Design review of a nanobody against the YdhG-like domain-containing protein from Saccharospirillum salsuginis

Target sequence: MGQLALDWYRQAYACGGDITEVMHDGQPTLCVEGAAFVYVDVFSAHANLGFFQGAELPDPSNLLEGKGRFMRHVKLRVGAEVDEAALRELILAAYDDVKTRLKLDADV

Starting nanobody, numbered sequentially along the chain rather than by an antibody scheme: QVQLVESGGGSVQAGGSLRLSCAASGKTSRIATMGWFRQAPGKEREGVAALNWDDGSTYYADSVKGRFTVSLDNAKNTVYLQMNSLKPEDTALYYCAAGPVYLWDPREEKNYQYWGQGTQVTVSA

Modelled complex:
Amino acid sequence: MGQLALDWYRQAYACGGDITEVMHDGQPTLCVEGAAFVYVDVFSAHANLGFFQGAELPDPSNLLEGKGRFMRHVKLRVGAEVDEAALRELILAAYDDVKTRLKLDADV
Amino acid sequence: QVQLVESGGGSVQAGGSLRLSCAASGKTSRIATMGWFRQAPGKEREGVAALNWDDGSTYYADSVKGRFTVSLDNAKNTVYLQMNSLKPEDTALYYCAAGPVYLWDPREEKNYQYWGQGTQVTVSA
């Protein structure tokens, strides 16, 4: 269960050289300049790949679940199919989003 | 934009209590983190307490742990700082700050984009 989520987490970590890893509340968490964008949370029967700003990400394949103000997650289970291309696009969007938010007052 | 207005500052004797308020207005749907900072005369501004809006997780500087409590009223878009057992070294101008990202270490002020004007807290011996 944890290995499935960690494989996706590692792909998120590979999005850029400016990504750092921390343990936040016992969960592996990826950050850019102190801003968290992805985490992993492991349960007995599934794992979540979490997105701190998930509510504002483009999600045309409807992978995201959750009811937080911003936080969403993709639920991962051994033996369940996931649209891997869509999940990879979501991860890239999360990385781009956190970098954009870090520059909110900058002209684009 | 987001505007932040602090209130509740004042003078109190050591051992006393104060409650600061920070009311947010404007585009508050963009706020992910709110924090309290303080600056004593001639010193650098420092993070005191913070709260992530989404999950309610909190952070406190070691110097205030057990004495200060940060809380959120979602309906009023207002963050509070309850300060108990105040000491003269707590004397400072207290600022509310807000930012659009989830901060792993919310003491770092660089990612707080919106700031209030500050409210003075004075603790006499």
């Amino acid at each position: 269960m944890g290995q499935l989520a960690l494989d996706w987490y590692r792909q998120a970590y590979a999005c850029g050289g400016d990504i750092t890893e921390v343990m936040h509340d016992g969960q592996p968490t990826l950050c850019v300049e102190g801003a968290a964008f992805v985490y992993v949370d492991v349960f007995s029967a599934h794992a979540n790949l979490g997105f701190f700003q998930g509510a504002e990400l483009p999600d045309p394949s409807n992978l995201l679940e959750g009811k937080g103000r911003f936080m969403r997650h993709v639920k991962l289970r051994v033996g369940a199919e996931v649209d891997e291309a869509a999940l990879r696009e979501l991860i890239l969007a999360a990385y781009d989003d956190v970098k954009t938010r870090l520059k909110l007052d900058a002209d684009v | 934009q987001v505007q932040l207005v602090e209130s509740g500052g004042g003078s109190v004797q050591a051992g006393g209590s104060l409650r600061l308020s920070c009311a947010a207005s404007g585009k508050t749907s963009r706020i992910a983190t709110m924090g309290w900072f303080r600056q004593a005369p001639g010193k650098e501004r420092e993070g005191v307490a913070a709260l992530n809006w989404d999950d309610g997780s909190t952070y406190y500087a070691d110097s205030v742990k057990g004495r200060f409590t940060v809380s959120l009223d979602n309906a009023k878009n207002t963050v509070y700082l309850q300060m108990n057992s105040l000491k003269p070294e707590d004397t400072a101008l207290y600022y509310c700050a807000a930012g659009p990202v989830y901060l792993w270490d919310p003491r770092e002020e660089k990612n707080y984009q919106y700031w209030g004007q500050g409210t003075q807290v004075t603790v006499s011996a």

All structures and outcomes here are computed predictions, and none has been tested by experiment.

Mutant 1. A32S/W53R has a negative predicted effect relative to the starting design. In the start, the binder's A32 in CDR1 rests against target F70, and its W53 in CDR2 lies against target R69. The mutant cannot be placed on the target with confidence, so there are no new contacts to compare. Serine brings a hydroxyl to an aromatic neighbor and arginine brings a positive charge toward another, but the two edits come together and neither can be blamed individually. The start remains the running best.

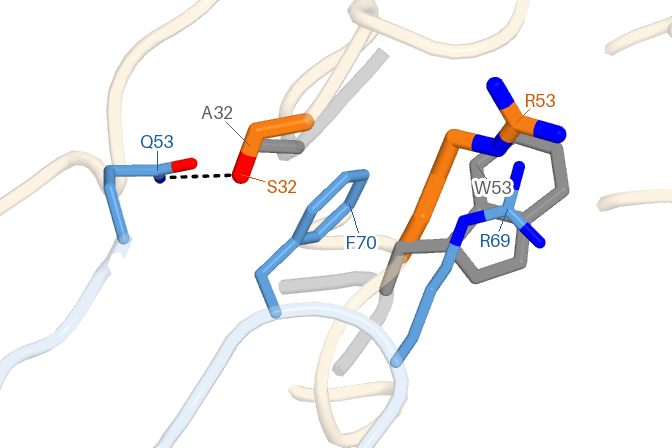
A32S/W53R beside target Q53, R69 and F70, with the old side chains in gray, the new ones in orange and the target's residues in blue. Dashes in these pictures mark polar contacts in a single prediction; the description keeps to bonds found in a majority of the models.

Mutant 2. For W53R/V101Q, the predicted effect is negative. Besides replacing the tryptophan next to target R69, this mutant puts a polar amide in CDR3 where the binder's V101 sits against target A35 and R101. Again no reliable binding geometry emerges. Losing a compact nonpolar contact is a plausible cost, but W53R is shared with the previous mutant and the causes cannot be separated. Both edits are dropped.

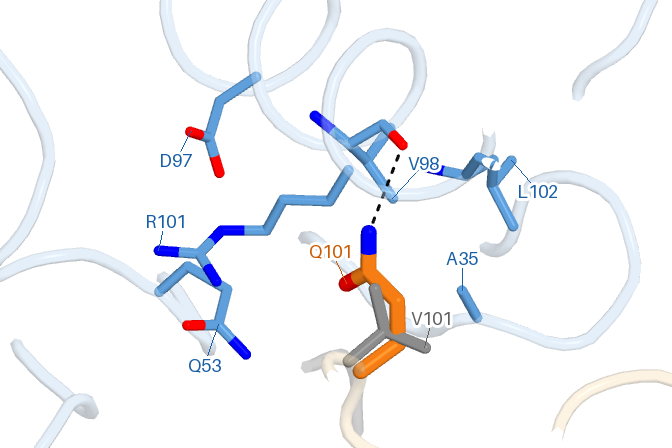
V101Q among target A35, Q53, D97, V98, R101 and L102.

Mutant 3. S29F/I31L, a pair of CDR1 edits, is also negative in the prediction. The binder's S29 only grazes target R69 and F70, while its I31 makes a hydrogen bond to R69 through the backbone. Leucine could in principle keep that bond, yet the mutant's position on the target is too uncertain to tell. A bulky ring or altered branching may disturb the loop's shape, though no contact shows this. The start stays in place.

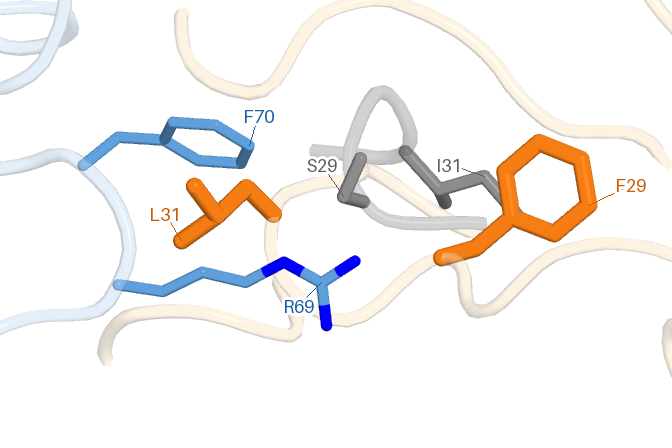
S29F/I31L near target R69 and F70, with the mutant superimposed on the earlier design's pose.

Mutant 4. The predicted effect of G99A is positive, and this mutant becomes the running best. Position 99 in the binder's CDR3 makes no lasting contact with the target as either glycine or alanine. The differences appear elsewhere: the binder's V101 gains contact with target L102, and the backbone hydrogen bond from its I31 to target R69 disappears. Alanine allows fewer backbone conformations than glycine, so it may steady CDR3 in a shape that suits the target.

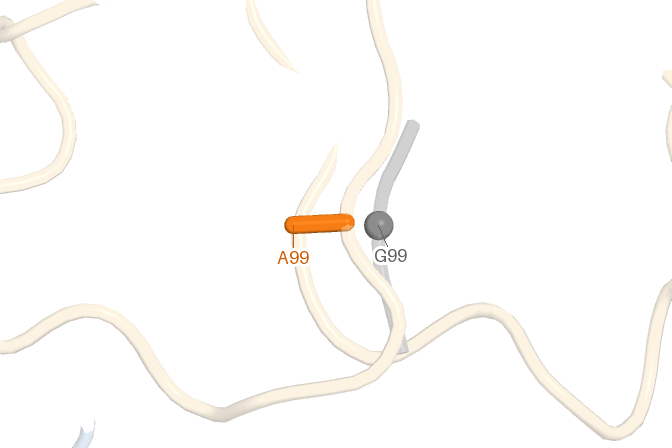
G99A in the binder, with no target residue near enough to be drawn.

Mutant 5. W104I has a positive predicted effect and is carried forward. The binder's W104 in CDR3 lies against target V22, C31 and G34, and forms a main-chain hydrogen bond with G34. Isoleucine keeps that bond and the contacts with V22 and C31, gives up the packing against G34, and adds target H24 and A36. The binder's P100 also comes into contact with target L104. The likely explanation is that a compact, branched side chain settles into this largely nonpolar patch of strand residues better than a broad indole ring does.

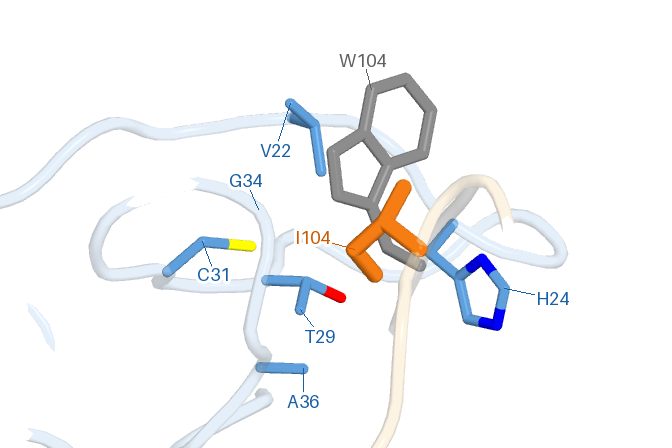
W104I against target V22, H24, T29, C31, G34 and A36.

Mutant 6. With L103T, the predicted effect is neutral. Leucine and threonine at this CDR3 position both just brush target G34. The binder's I104 picks up contact with G34, while its Q113 loses contact with target L104. Position 103 seems to contribute little through its side chain, which would explain why a smaller, more polar residue is tolerated. The running best keeps leucine.

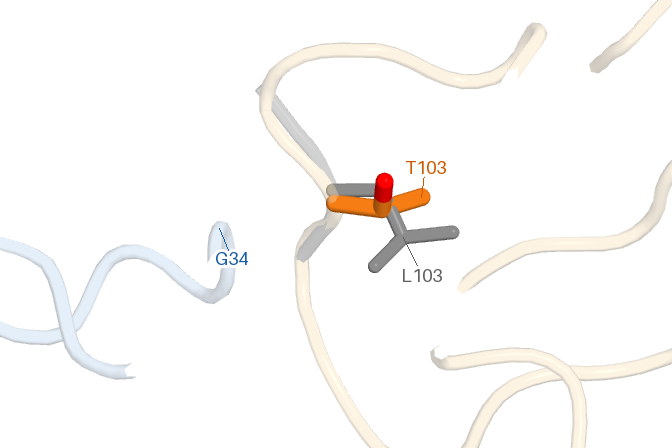
L103T next to target G34.

Mutant 7. W53R/P100F comes out positive in the prediction, and both edits join the running best. In CDR3, the binder's F100 keeps proline's backbone hydrogen bond to target R101 and its contact with target L104, though it no longer lies against R101. In CDR2, the binder's R53 rests against target R69 as tryptophan did, now with two positive charges close together. Elsewhere, the binder's R30 gains a salt bridge with target E56 and approaches the like-charged target R101, while its Q113 loses a hydrogen bond to the backbone of target L102 and contact with target L104.

Replacing proline may let CDR3 adjust its backbone, but this pair does not isolate either edit. It does show that W53R, present in two earlier losing mutants, can be accommodated.

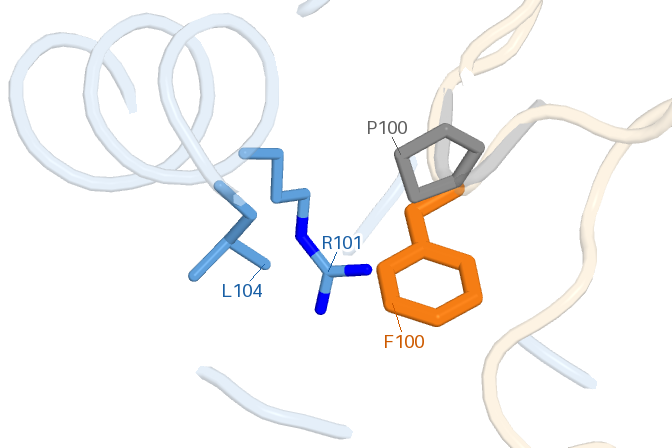
P100F beside target R101 and L104.

Mutant 8. R30S/F100W/L103P/Y114F has a strongly negative predicted effect. In CDR1, the binder's R30 trades its salt bridge with target E56 for a serine hydrogen bond and sheds its proximity to target R101. In CDR3, W100 retains phenylalanine's contacts and adds a backbone hydrogen bond to target Q53. The binder's P103 still only skims target G34, and position 114 stays clear of the target.

The binder also loses the contact of N111 with target L102 and the hydrogen bond from Q113 to the backbone of target R101, although Y102 and I104 gain some packing. The lost salt bridge could matter, as could a proline constraining the backbone between Y102 and I104, which both bond to the target's main chain. No single cause is established, and all four edits are discarded.

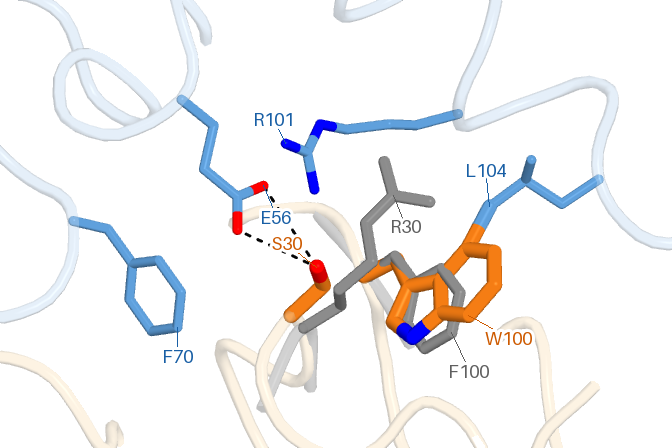
R30S/F100W with target E56, F70, R101 and L104.

Mutant 9. A32N/D55T gives a positive predicted effect and becomes the running best. The binder's N32 rests against target F70, as alanine did. In CDR2, its D55 sits near the like-charged target D25, whereas threonine removes that pairing and makes contact with target M71. The binder's Y102 also gains contact with target A36. Exchanging a repulsion for a packing contact is the most visible explanation, but the asparagine may contribute too.

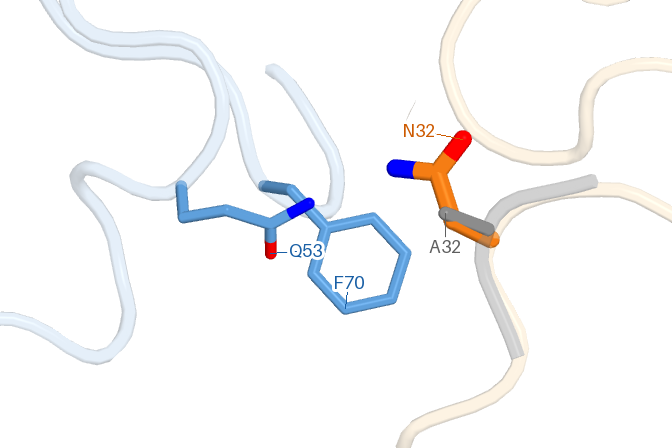
A32N beside target Q53 and F70.

Mutant 10. The predicted effect of S29V/T55L/V101E/Y102T is strongly negative, and the mutant has no dependable placement on the target. In the running best, the binder's S29 is only marginally in contact with target F70, its T55 meets target M71, and its V101 lies against target A35, R101 and L102. The binder's Y102 is more deeply involved: it touches target H24, A36, F52 and M71, hydrogen-bonds to H24, and pairs its main chain with that of A36. Threonine is too short to span that surface, making Y102T a natural suspect, but three other edits accompany it. None is kept.

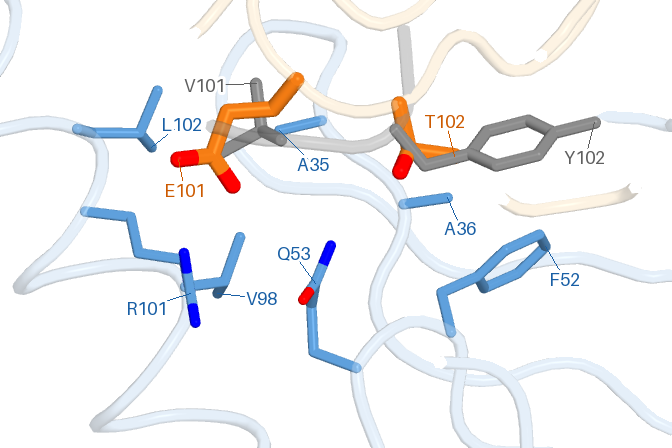
V101E/Y102T among target A35, A36, F52, Q53, V98, R101 and L102.

Mutant 11. V101E alone has a strongly negative predicted effect. The binder's glutamate still touches target A35 and R101, and even forms a salt bridge with R101. However, it loses valine's contact with target L102 and comes close to the negative charge of target D97. Hydrogen bonds from the binder's N74 to target R69 and from its F100 backbone to target R101 also disappear.

The salt bridge apparently cannot pay for placing a carboxylate in a partly nonpolar site near another acid. A preference for nonpolar character here fits the earlier V101Q result, and V101E could account for much of the previous mutant's loss. Valine stays.

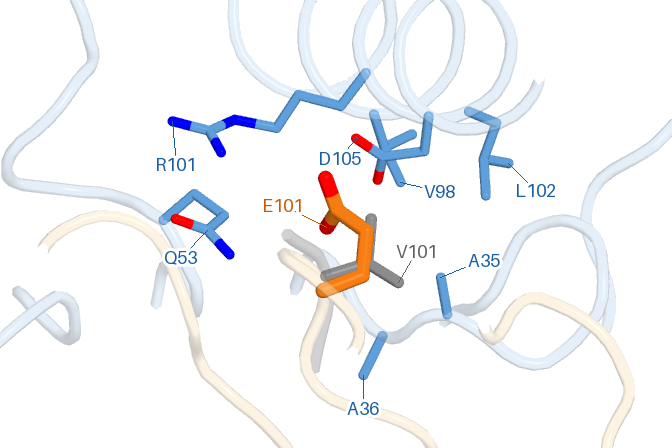
V101E surrounded by target A35, A36, Q53, V98, R101, L102 and D105.

Mutant 12. For N52I/D105N/E108L/Q113K, the predicted effect is positive, and all four edits are carried forward. The binder's positions 52 in CDR2 and 105 and 108 in CDR3 have no persistent target contact before or after. At position 113, glutamine's hydrogen bond to the backbone of target R101 gives way to a lysine that bonds to the backbone of target L102 and also lies against that residue. The set removes two negative charges and adds a positive one, which may suit a target with several acidic residues around the site. The contacts do not establish which edit is responsible.

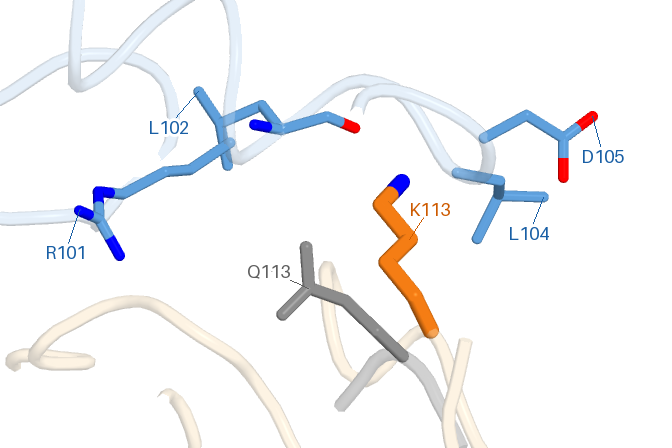
Q113K near target R101, L102, L104 and D105.

Mutant 13. K113L is neutral in its predicted effect, so the running best retains lysine. The binder's leucine gives up both the hydrogen bond and the packing with target L102, and leans on target L104 instead. Meanwhile, the binder's N32 gains a hydrogen bond to target Q53 as its F100 backbone loses one. Position 113 appears able to use either a polar or a nonpolar contact, which argues against the lysine's hydrogen bond being essential.

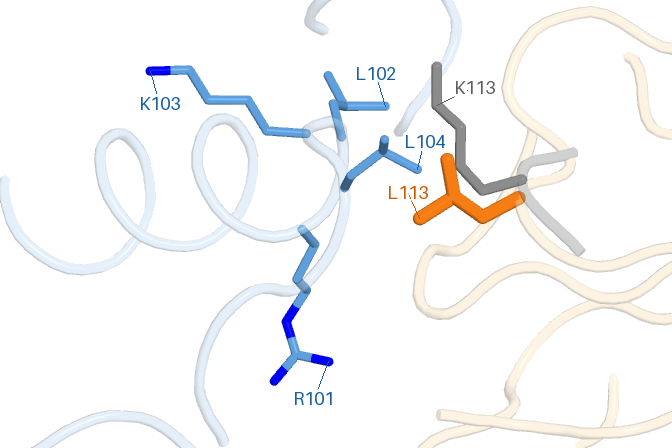
K113L alongside target R101, L102, K103 and L104.

Mutant 14. D54T/I104F produces a large negative predicted effect and is not kept. The binder's D54 in CDR2 hydrogen-bonds to the backbone of target R69, F70 and M71 and nestles against those residues. Threonine retains only a contact with M71. In CDR3, the binder's F104 keeps the main-chain bond to target G34 and touches V22 and H24, but loses C31 and A36. The binder's T55 and Y102 both lose contact with target M71.

A carboxylate is well suited to accepting hydrogen bonds from a run of backbone amides, and a flat ring may fit the strand patch less well than isoleucine. Both edits remove contacts, so their shares of the loss are unknown.

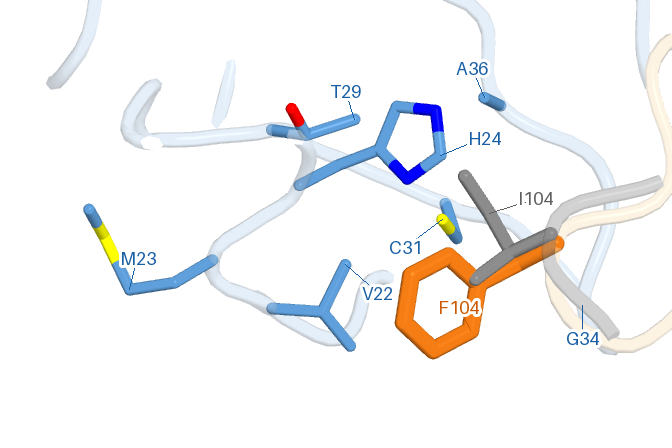
I104F against target V22, M23, H24, T29, C31, G34 and A36.

Mutant 15. On its own, I104S has a strongly negative predicted effect. The binder's serine keeps the main-chain bond with target G34 and adds hydrogen bonds involving target H24 and the G34 backbone, but all of isoleucine's packing against V22, H24, C31 and A36 is gone. The binder's T55 and Y102 again lose target M71, showing that this change can arise without an edit at position 54. Extra hydrogen bonds do not seem to replace nonpolar bulk here, and isoleucine is retained.

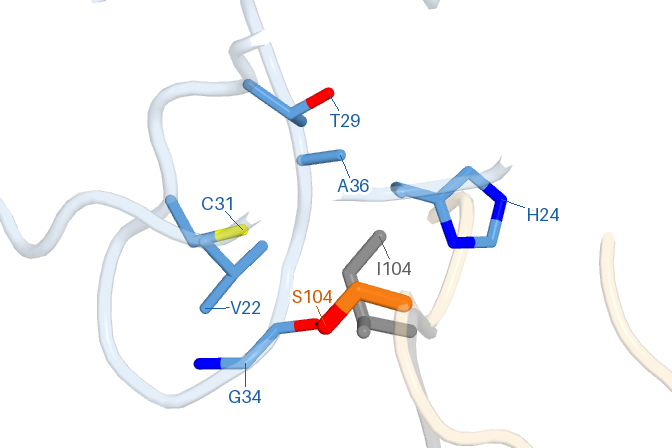
I104S facing target V22, H24, T29, C31, G34 and A36.

Mutant 16. R53W, a return to the starting residue, leaves the prediction essentially unchanged. Tryptophan lies against target R69 without arginine's like-charge pairing, and the binder's T28 gains a backbone hydrogen bond to R69. Either long side chain appears adequate. This suggests that P100F supplied the gain in mutant 7, although the surrounding sequence has changed since then. Arginine stays in the running best.

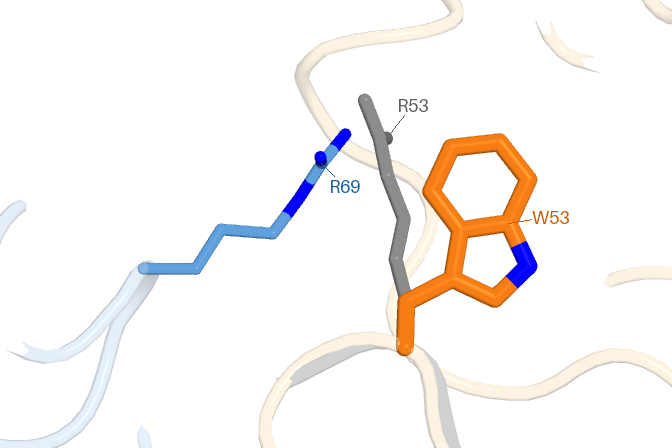
R53W next to target R69.

Mutant 17. The predicted effect of N32Y/F100Y is neutral. The binder's Y32 keeps asparagine's contact with target F70, extends to target F52 and Q53, and hydrogen-bonds to the F52 backbone. Its Y100 makes the same backbone hydrogen bonds to target Q53 and R101 as phenylalanine. The contacts do not explain why the added interactions bring no gain, and the running best is unchanged.

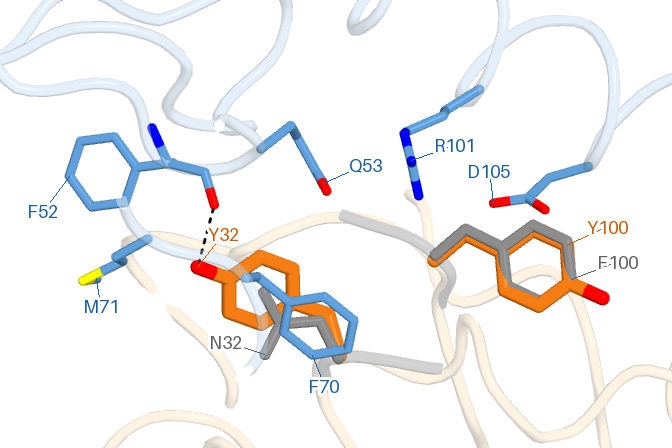
N32Y/F100Y with target F52, Q53, F70, M71, R101 and D105.

The best design overall is mutant 12, which carries A32N/N52I/W53R/D55T/G99A/P100F/W104I/D105N/E108L/Q113K. It is predicted to be far better than the start, and its interface is modelled with confidence.

Final sequence: QVQLVESGGGSVQAGGSLRLSCAASGKTSRINTMGWFRQAPGKEREGVAALIRDTGSTYYADSVKGRFTVSLDNAKNTVYLQMNSLKPEDTALYYCAAAFVYLINPRLEKNYKYWGQGTQVTVSA

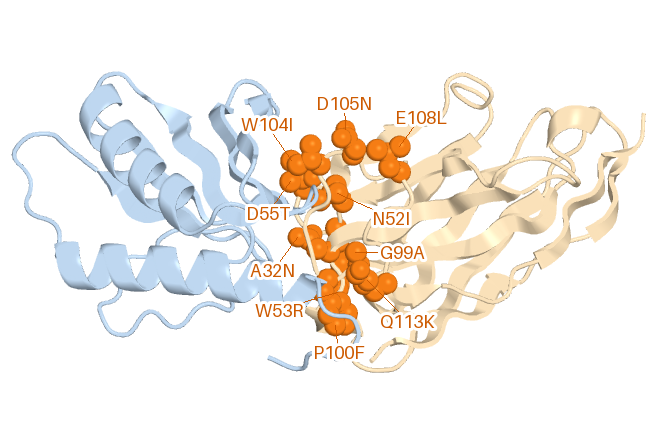
The whole final complex, with the target in pale blue, the binder in pale orange and the side chains that differ from the start as orange spheres.

The predictions favor a binder whose CDR3 pairs its main chain with target G34 and A36 and covers the neighboring nonpolar surface. The clearest side-chain preferences are isoleucine at binder position 104, against target V22, H24, C31 and A36, and valine at 101, against target A35 and R101. The binder's Y102 reaches across target H24, A36, F52 and M71, and its D54 holds the backbone of target R69 through M71. Both look worth preserving, though each was replaced only alongside other edits.

Around this core, the predictions favor alanine at binder position 99. Phenylalanine at 100, an uncharged threonine at 55 and the less acidic CDR3 also belong to improved designs, with less certain individual credit. Binder positions 32, 53 and 113 accept more than one kind of side chain, and 103 tolerates threonine. The main things to avoid are an acid at binder position 101 and a small polar residue at 104, with caution also warranted for aromatic rings at 104 and proline at 103. At 101 and 104, the predictions favor well-fitted nonpolar contact even over a new salt bridge or additional hydrogen bonds.